Q: The target is a CesD/SycD/LcrH family type III secretion system chaperone from Pseudomonadota. Its largely helical site mixes greasy side chains with charged and polar ones. How does an 86-residue minibinder cover the first kind while accommodating the rest?

The target sequence is MSQTTPRDLSGDIAEVVDFVADGGTLAQVLHIDAKEMEAVYAMAYGYYRQARWQEALKAFTFLVAHDQWEKRYLVGRAACLQMLKQYDAALKAYGLAYVLDATDVDVLLHMAECLIGQGKKEEALGLLESVGELAEGKPQFTGQALRAKAMAALLVS

The starting binder is MKRFIEELRRLIEDNPEVFFSDPFEAIFLLEQFVDELEDEEDWEELMEEIREYIRENPDDPEAIFYLIAFAMVSRYDVIEEARRRR

A: Its third helix lies against target Lys58, Thr61, Phe62 and Arg77. Its fourth and fifth meet the patch around target Val17, and the fifth continues to target Trp69 and Leu96. Every structure and outcome here is computed, not measured.

Q: What does the binder mutation p.Ile27Val do?

A: Predicted binding is about the same. Either side chain, on helix 3, rests against target Thr61 and Phe62, so the extra methyl group seems dispensable. The starting design remains the current lead.

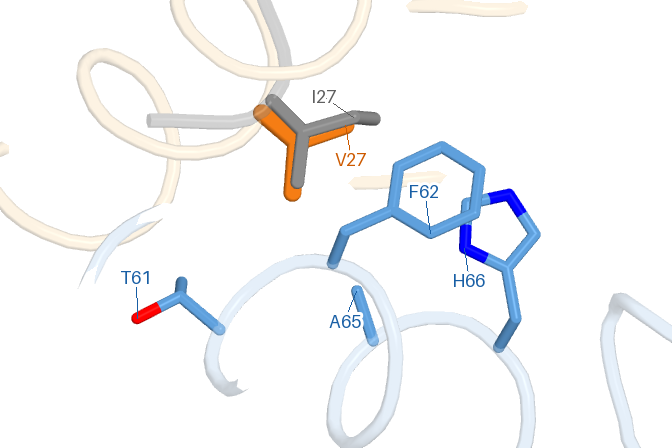
The p.Ile27Val site, with the old side chain gray, the new one orange, and target Thr61, Phe62, Ala65 and His66 blue. Only one of the repeated predictions is pictured each time, with dashes for its possible hydrogen bonds; a bond that most other predictions lack is treated as absent in the text.

Q: And p.Ile27Ser with p.Phe28Tyr?

A: This mutant comes out ahead in the prediction and becomes the current lead. Ser27 still meets target Thr61 and Phe62. Tyr28 keeps the ring against target Leu57 and Lys58 and adds a hydrogen bond to target Gln54. That bond plausibly helps, though neither mutation appears alone.

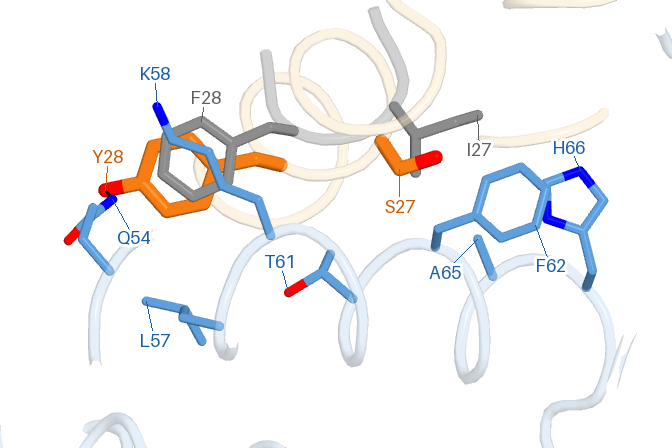
Mutations p.Ile27Ser and p.Phe28Tyr beside target Gln54, Leu57, Lys58, Thr61 and Phe62.

Q: What about p.Phe24Val with p.Ile64Val?

A: That is a large predicted loss, with no reliable bound arrangement. In the current lead, Phe24 on helix 3 nestles among target Val40, Met43, Lys58, Ala59 and Phe62, while Ile64 on helix 5 touches target Pro6 and Leu30. Valine probably cannot fill the ring's space, but either shortening could contribute.

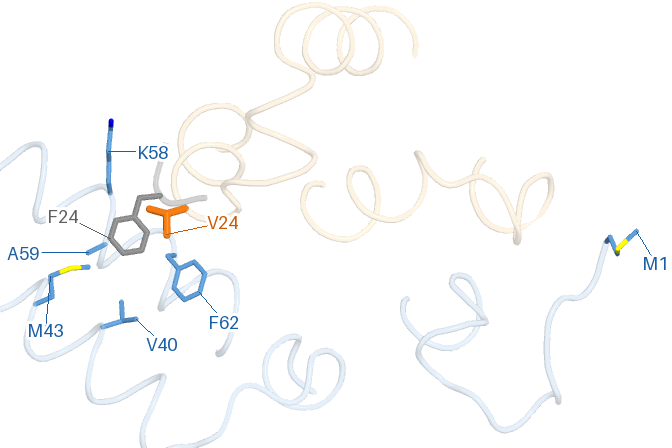
Mutation p.Phe24Val among target Val40, Met43, Lys58, Ala59 and Phe62.

Q: How do p.Glu31Lys and p.Arg51Asn fare?

A: They underperform badly in silico, and the binder cannot be placed with confidence. In the current lead, Glu31 on helix 3 forms a salt bridge with target Arg77, as Arg51 on helix 4 does with target Asp18. Lysine would put like charges together, and asparagine is short and neutral. Either could explain the loss.

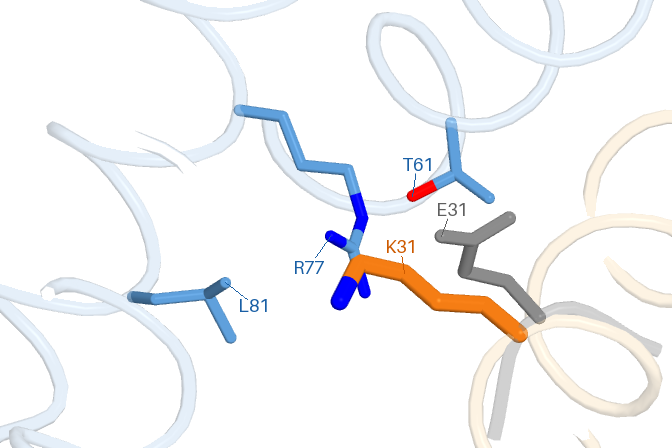
Mutation p.Glu31Lys laid onto the earlier design's pose, near target Thr61, Arg77 and Leu81.

Q: What happens with p.Glu31Pro, p.Leu67His and p.Tyr76Phe?

A: Predicted binding is far weaker, again without a trustworthy complex. Proline gives up the salt bridge and may distort helix 3. On helix 5, histidine brings polarity where Leu67 lies against target Val16, Val17 and Leu26, and Tyr76, beside target Lys92 and Leu96, loses its hydroxyl. These effects cannot be separated.

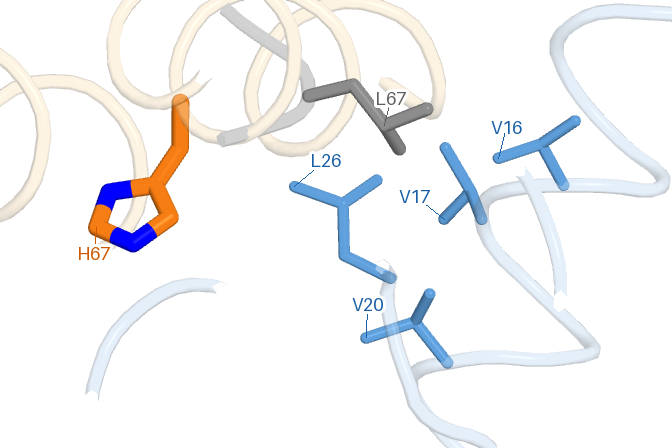
Mutation p.Leu67His with target Val16, Val17, Val20 and Leu26.

Q: And p.Ile79Val alone?

A: It is roughly level in the prediction, so the current lead stays. Ile79 on helix 5 reaches target Trp69, Val99 and Leu100, whereas valine settles on target Leu96. Some contacts elsewhere lapse, yet this nonpolar patch seems to accept either side chain.

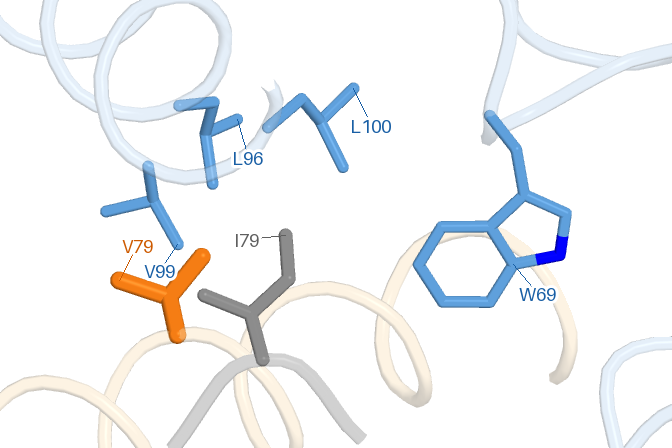
Mutation p.Ile79Val near target Trp69, Leu96, Val99 and Leu100.

Q: What does p.Ile64Tyr give?

A: A predicted gain, which is carried forward. Tyrosine keeps the contact with target Leu30 and trades target Pro6 for target His66, which it both leans on and hydrogen-bonds to. A ring with a polar tip appears to suit this mixed surface, even though a few contacts elsewhere disappear.

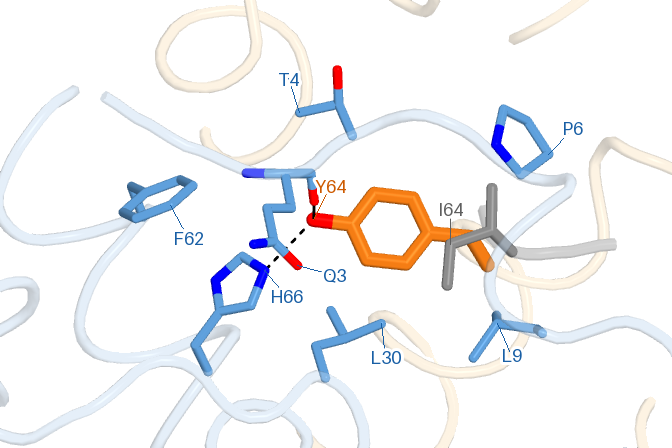
Mutation p.Ile64Tyr with target Pro6, Leu30, Phe62 and His66.

Q: How about p.Ile54Val?

A: The prediction hardly moves, and Ile54 stays. On helix 4, isoleucine touches target Ile13 and Val17, while valine reaches only the former. The extra reach apparently matters little.

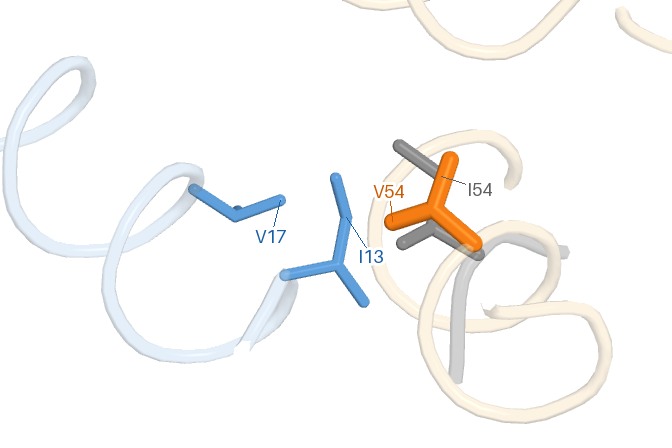
Mutation p.Ile54Val beside target Ile13 and Val17.

Q: And p.Ala71Ser?

A: It is about even in silico and is not kept. Ala71 on helix 5 only grazes target Val20, Ala65 and Gln68. Serine makes contact with target Leu26, while binder Arg75 leaves target Leu96, perhaps an even exchange.

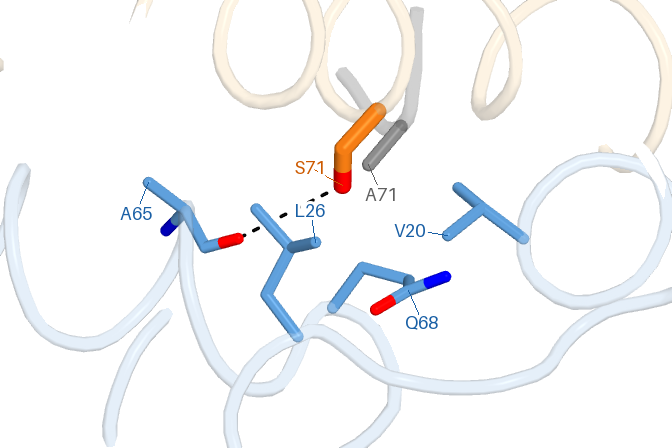
Mutation p.Ala71Ser among target Val20, Leu26, Ala65 and Gln68.

Q: What comes of p.Glu31Gln with p.Ile79Leu?

A: This mutant outperforms the current lead in silico and replaces it. Gln31 stays against target Thr61 and Arg77 without the salt bridge, so a negative charge there seems unnecessary. Leu79 keeps target Leu96 and Val99 and adds target Trp69 and Leu100. Broader nonpolar coverage may explain the gain, but the credit belongs to the pair.

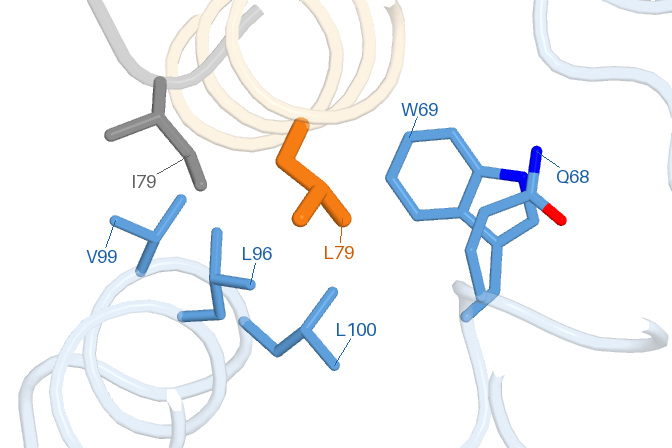
Mutation p.Ile79Leu, with the old binder laid onto the new pose, near target Trp69, Leu96, Val99 and Leu100.

Q: What about p.Phe70Tyr, p.Ser74Arg and p.Arg75Ser together?

A: Predicted binding is far stronger, making this the current lead. All three sit on helix 5. Phe70 touches target Val17, Val20 and Ala21, and tyrosine retains only the alanine. Where Ser74 merely brushes target Val20, arginine hydrogen-bonds to the backbone of target Ala21. Ser75 keeps target Gln68, swaps target Leu96 for target Trp69, and removes a positive charge near target Arg77. Less repulsion and the new hydrogen bond are likely contributors, though neither is isolated.

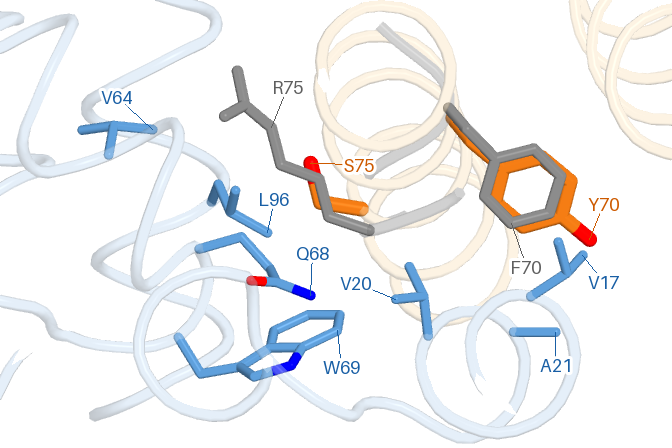
Mutations p.Arg75Ser and p.Phe70Tyr with target Val17, Val20, Ala21, Gln68, Trp69 and Leu96.

Q: What does p.Arg10Glu do?

A: It makes no appreciable predicted difference and is left behind. Neither residue at this helix 1 position has a lasting contact with the target, which may be why reversing the charge is tolerated.

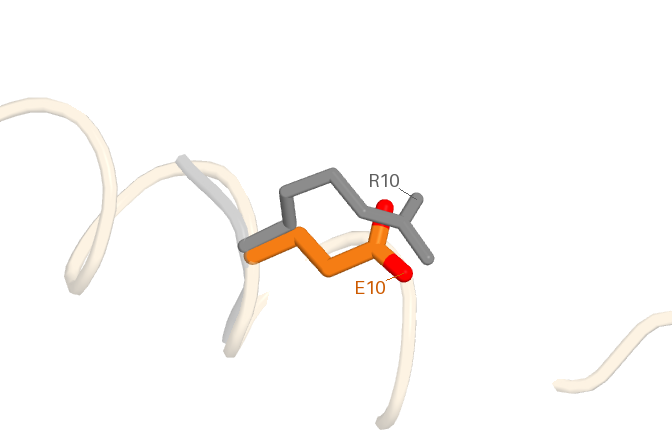
Mutation p.Arg10Glu, with no target residue close enough to draw.

Q: And p.Leu67Met, p.Tyr70Asn and p.Leu79Asp?

A: That mutant comes out far behind in the prediction. Met67 still finds nonpolar partners in target Leu9, Val16, Val20 and Leu26. However, Asn70 loses the ring's contact with target Ala21, and Asp79 only skims target Val99, where leucine also covers target Gly95 and Leu96. Short polar groups probably suit these greasy surfaces poorly.

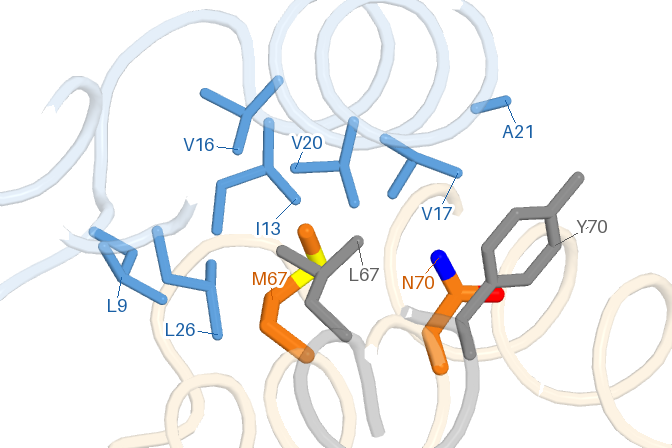
Mutations p.Leu67Met and p.Tyr70Asn near target Leu9, Val16, Val17, Val20, Ala21 and Leu26.

Q: How does p.Trp43Lys with p.Ile54Val compare?

A: It roughly ties in silico, leaving the current lead in place. On helix 4, Trp43 has no stable target contact, while lysine sits near the like charge of target Lys92. Val54 here retains target Ile13 and Val17. A new salt bridge from binder Arg55 to target Asp18 may offset some lost helix 5 packing.

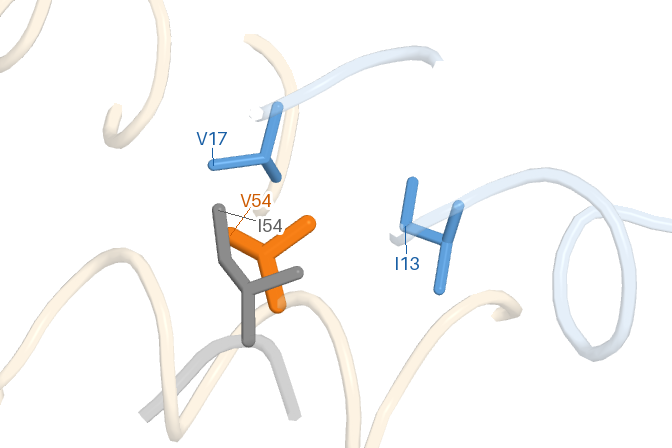
Mutation p.Ile54Val against target Ile13 and Val17.

Q: And p.Ile5Leu with p.Ile54Val?

A: Predicted binding is essentially unchanged, and neither is adopted. Position 5 on helix 1 makes no persistent contact either way, and Val54 again preserves isoleucine's partners. Binder Arg55 pairs with target Asp18 and binder Pro58 meets target Ile13, without evident benefit.

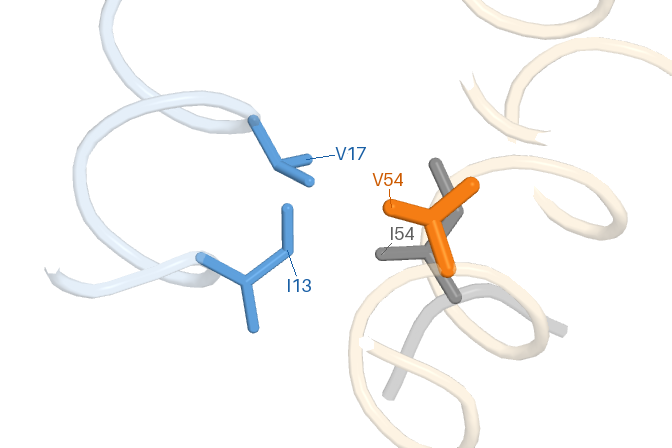
Target Ile13 and Val17 next to p.Ile54Val.

Q: What about p.Pro23Gln, p.Ala63Thr and p.Tyr70Asn?

A: The predicted loss is large. Gln23 on helix 3 touches target Phe62 as proline does, but Thr63 on helix 5 loses alanine's contact with target Ile13, and Asn70 lets go of target Ala21. The salt bridge from binder Arg51 to target Asp18 also vanishes. The binder seems to loosen along this target helix, with no single mutation clearly responsible.

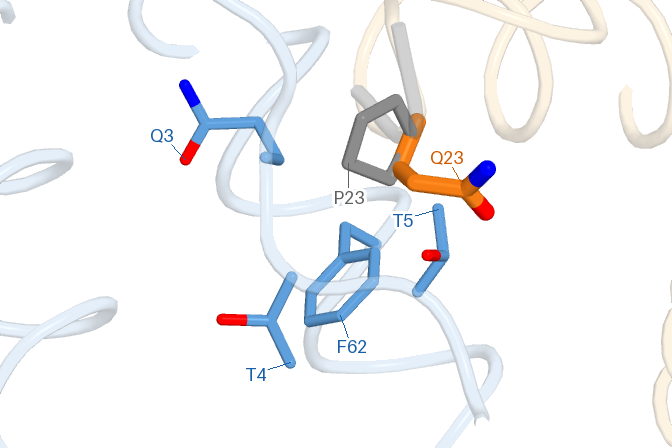
Mutation p.Pro23Gln with target Gln3, Thr4, Thr5 and Phe62.

Q: And p.Asp59Tyr, p.Tyr70Glu and p.Met72Gln?

A: This mutant underperforms in silico. Tyr59, in a loop, gains a contact with target Ser10 that aspartate lacks. On helix 5, Glu70 leaves target Ala21 and scarcely reaches target Val20, while Gln72 only grazes target Ala65, where methionine sits snugly. Binder Arg55 replaces Arg51 as the partner of target Asp18. Reduced nonpolar packing is a plausible cause.

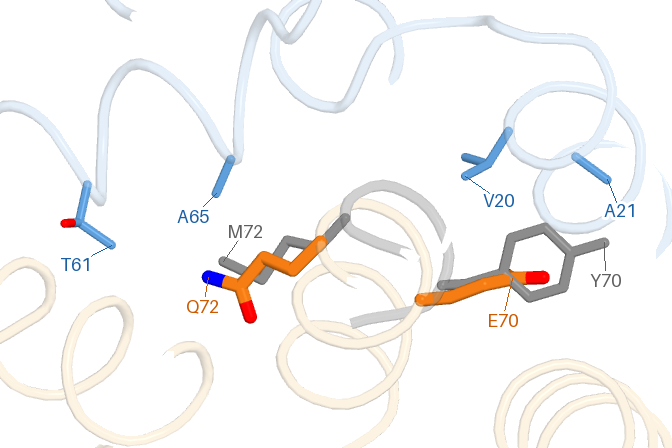
Mutations p.Tyr70Glu and p.Met72Gln near target Val20, Ala21, Thr61 and Ala65.

Q: Which design is best overall?

A: The one carrying p.Ile27Ser, p.Phe28Tyr, p.Glu31Gln, p.Ile64Tyr, p.Phe70Tyr, p.Ser74Arg, p.Arg75Ser and p.Ile79Leu. It far outperforms the start in silico, with a confidently predicted interface.

Its sequence is MKRFIEELRRLIEDNPEVFFSDPFEASYLLQQFVDELEDEEDWEELMEEIREYIRENPDDPEAYFYLIAYAMVRSYDVLEEARRRR

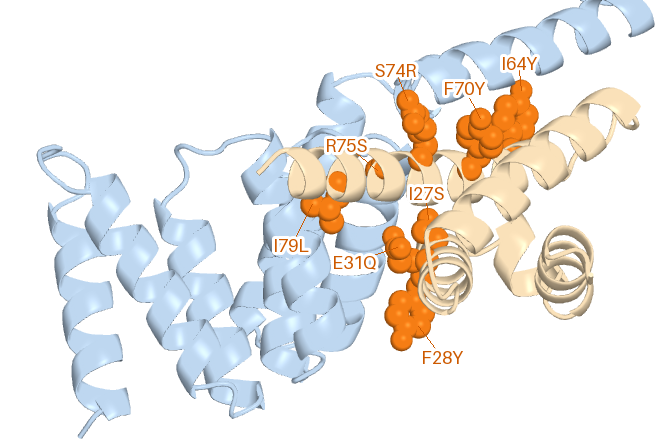
The whole final complex, with the target pale blue, the binder pale orange, and side chains that differ from the start as orange spheres.

Q: So what does this target want from a binder?

A: The predictions favor nonpolar packing edged with hydrogen bonds. On binder helix 3, that means Phe24 in the pocket by target Met43 and Phe62, Tyr28 reaching target Gln54, and neutral Gln31 beside target Arg77. Binder Glu25, Asp35 and Arg51 supply opposite charges to target Lys58, Arg77 and Asp18, respectively.

On binder helix 5, they favor tyrosine at 64, although its hydrogen bond to target His66 is absent from the final complex. They also favor leucine at 67 and 79, an aromatic ring at 70, Arg74 reaching the target backbone, and a small neutral residue at 75. Binder positions 5, 10, 27, 54 and 71 tolerate the substitutions seen.

The predictions disfavor mutants that shrink Phe24, put lysine or proline at 31, or bring histidine to 67, asparagine or glutamate to 70, or aspartate to 79. Each of those warnings comes from combined mutations, so blame for any one position remains an inference.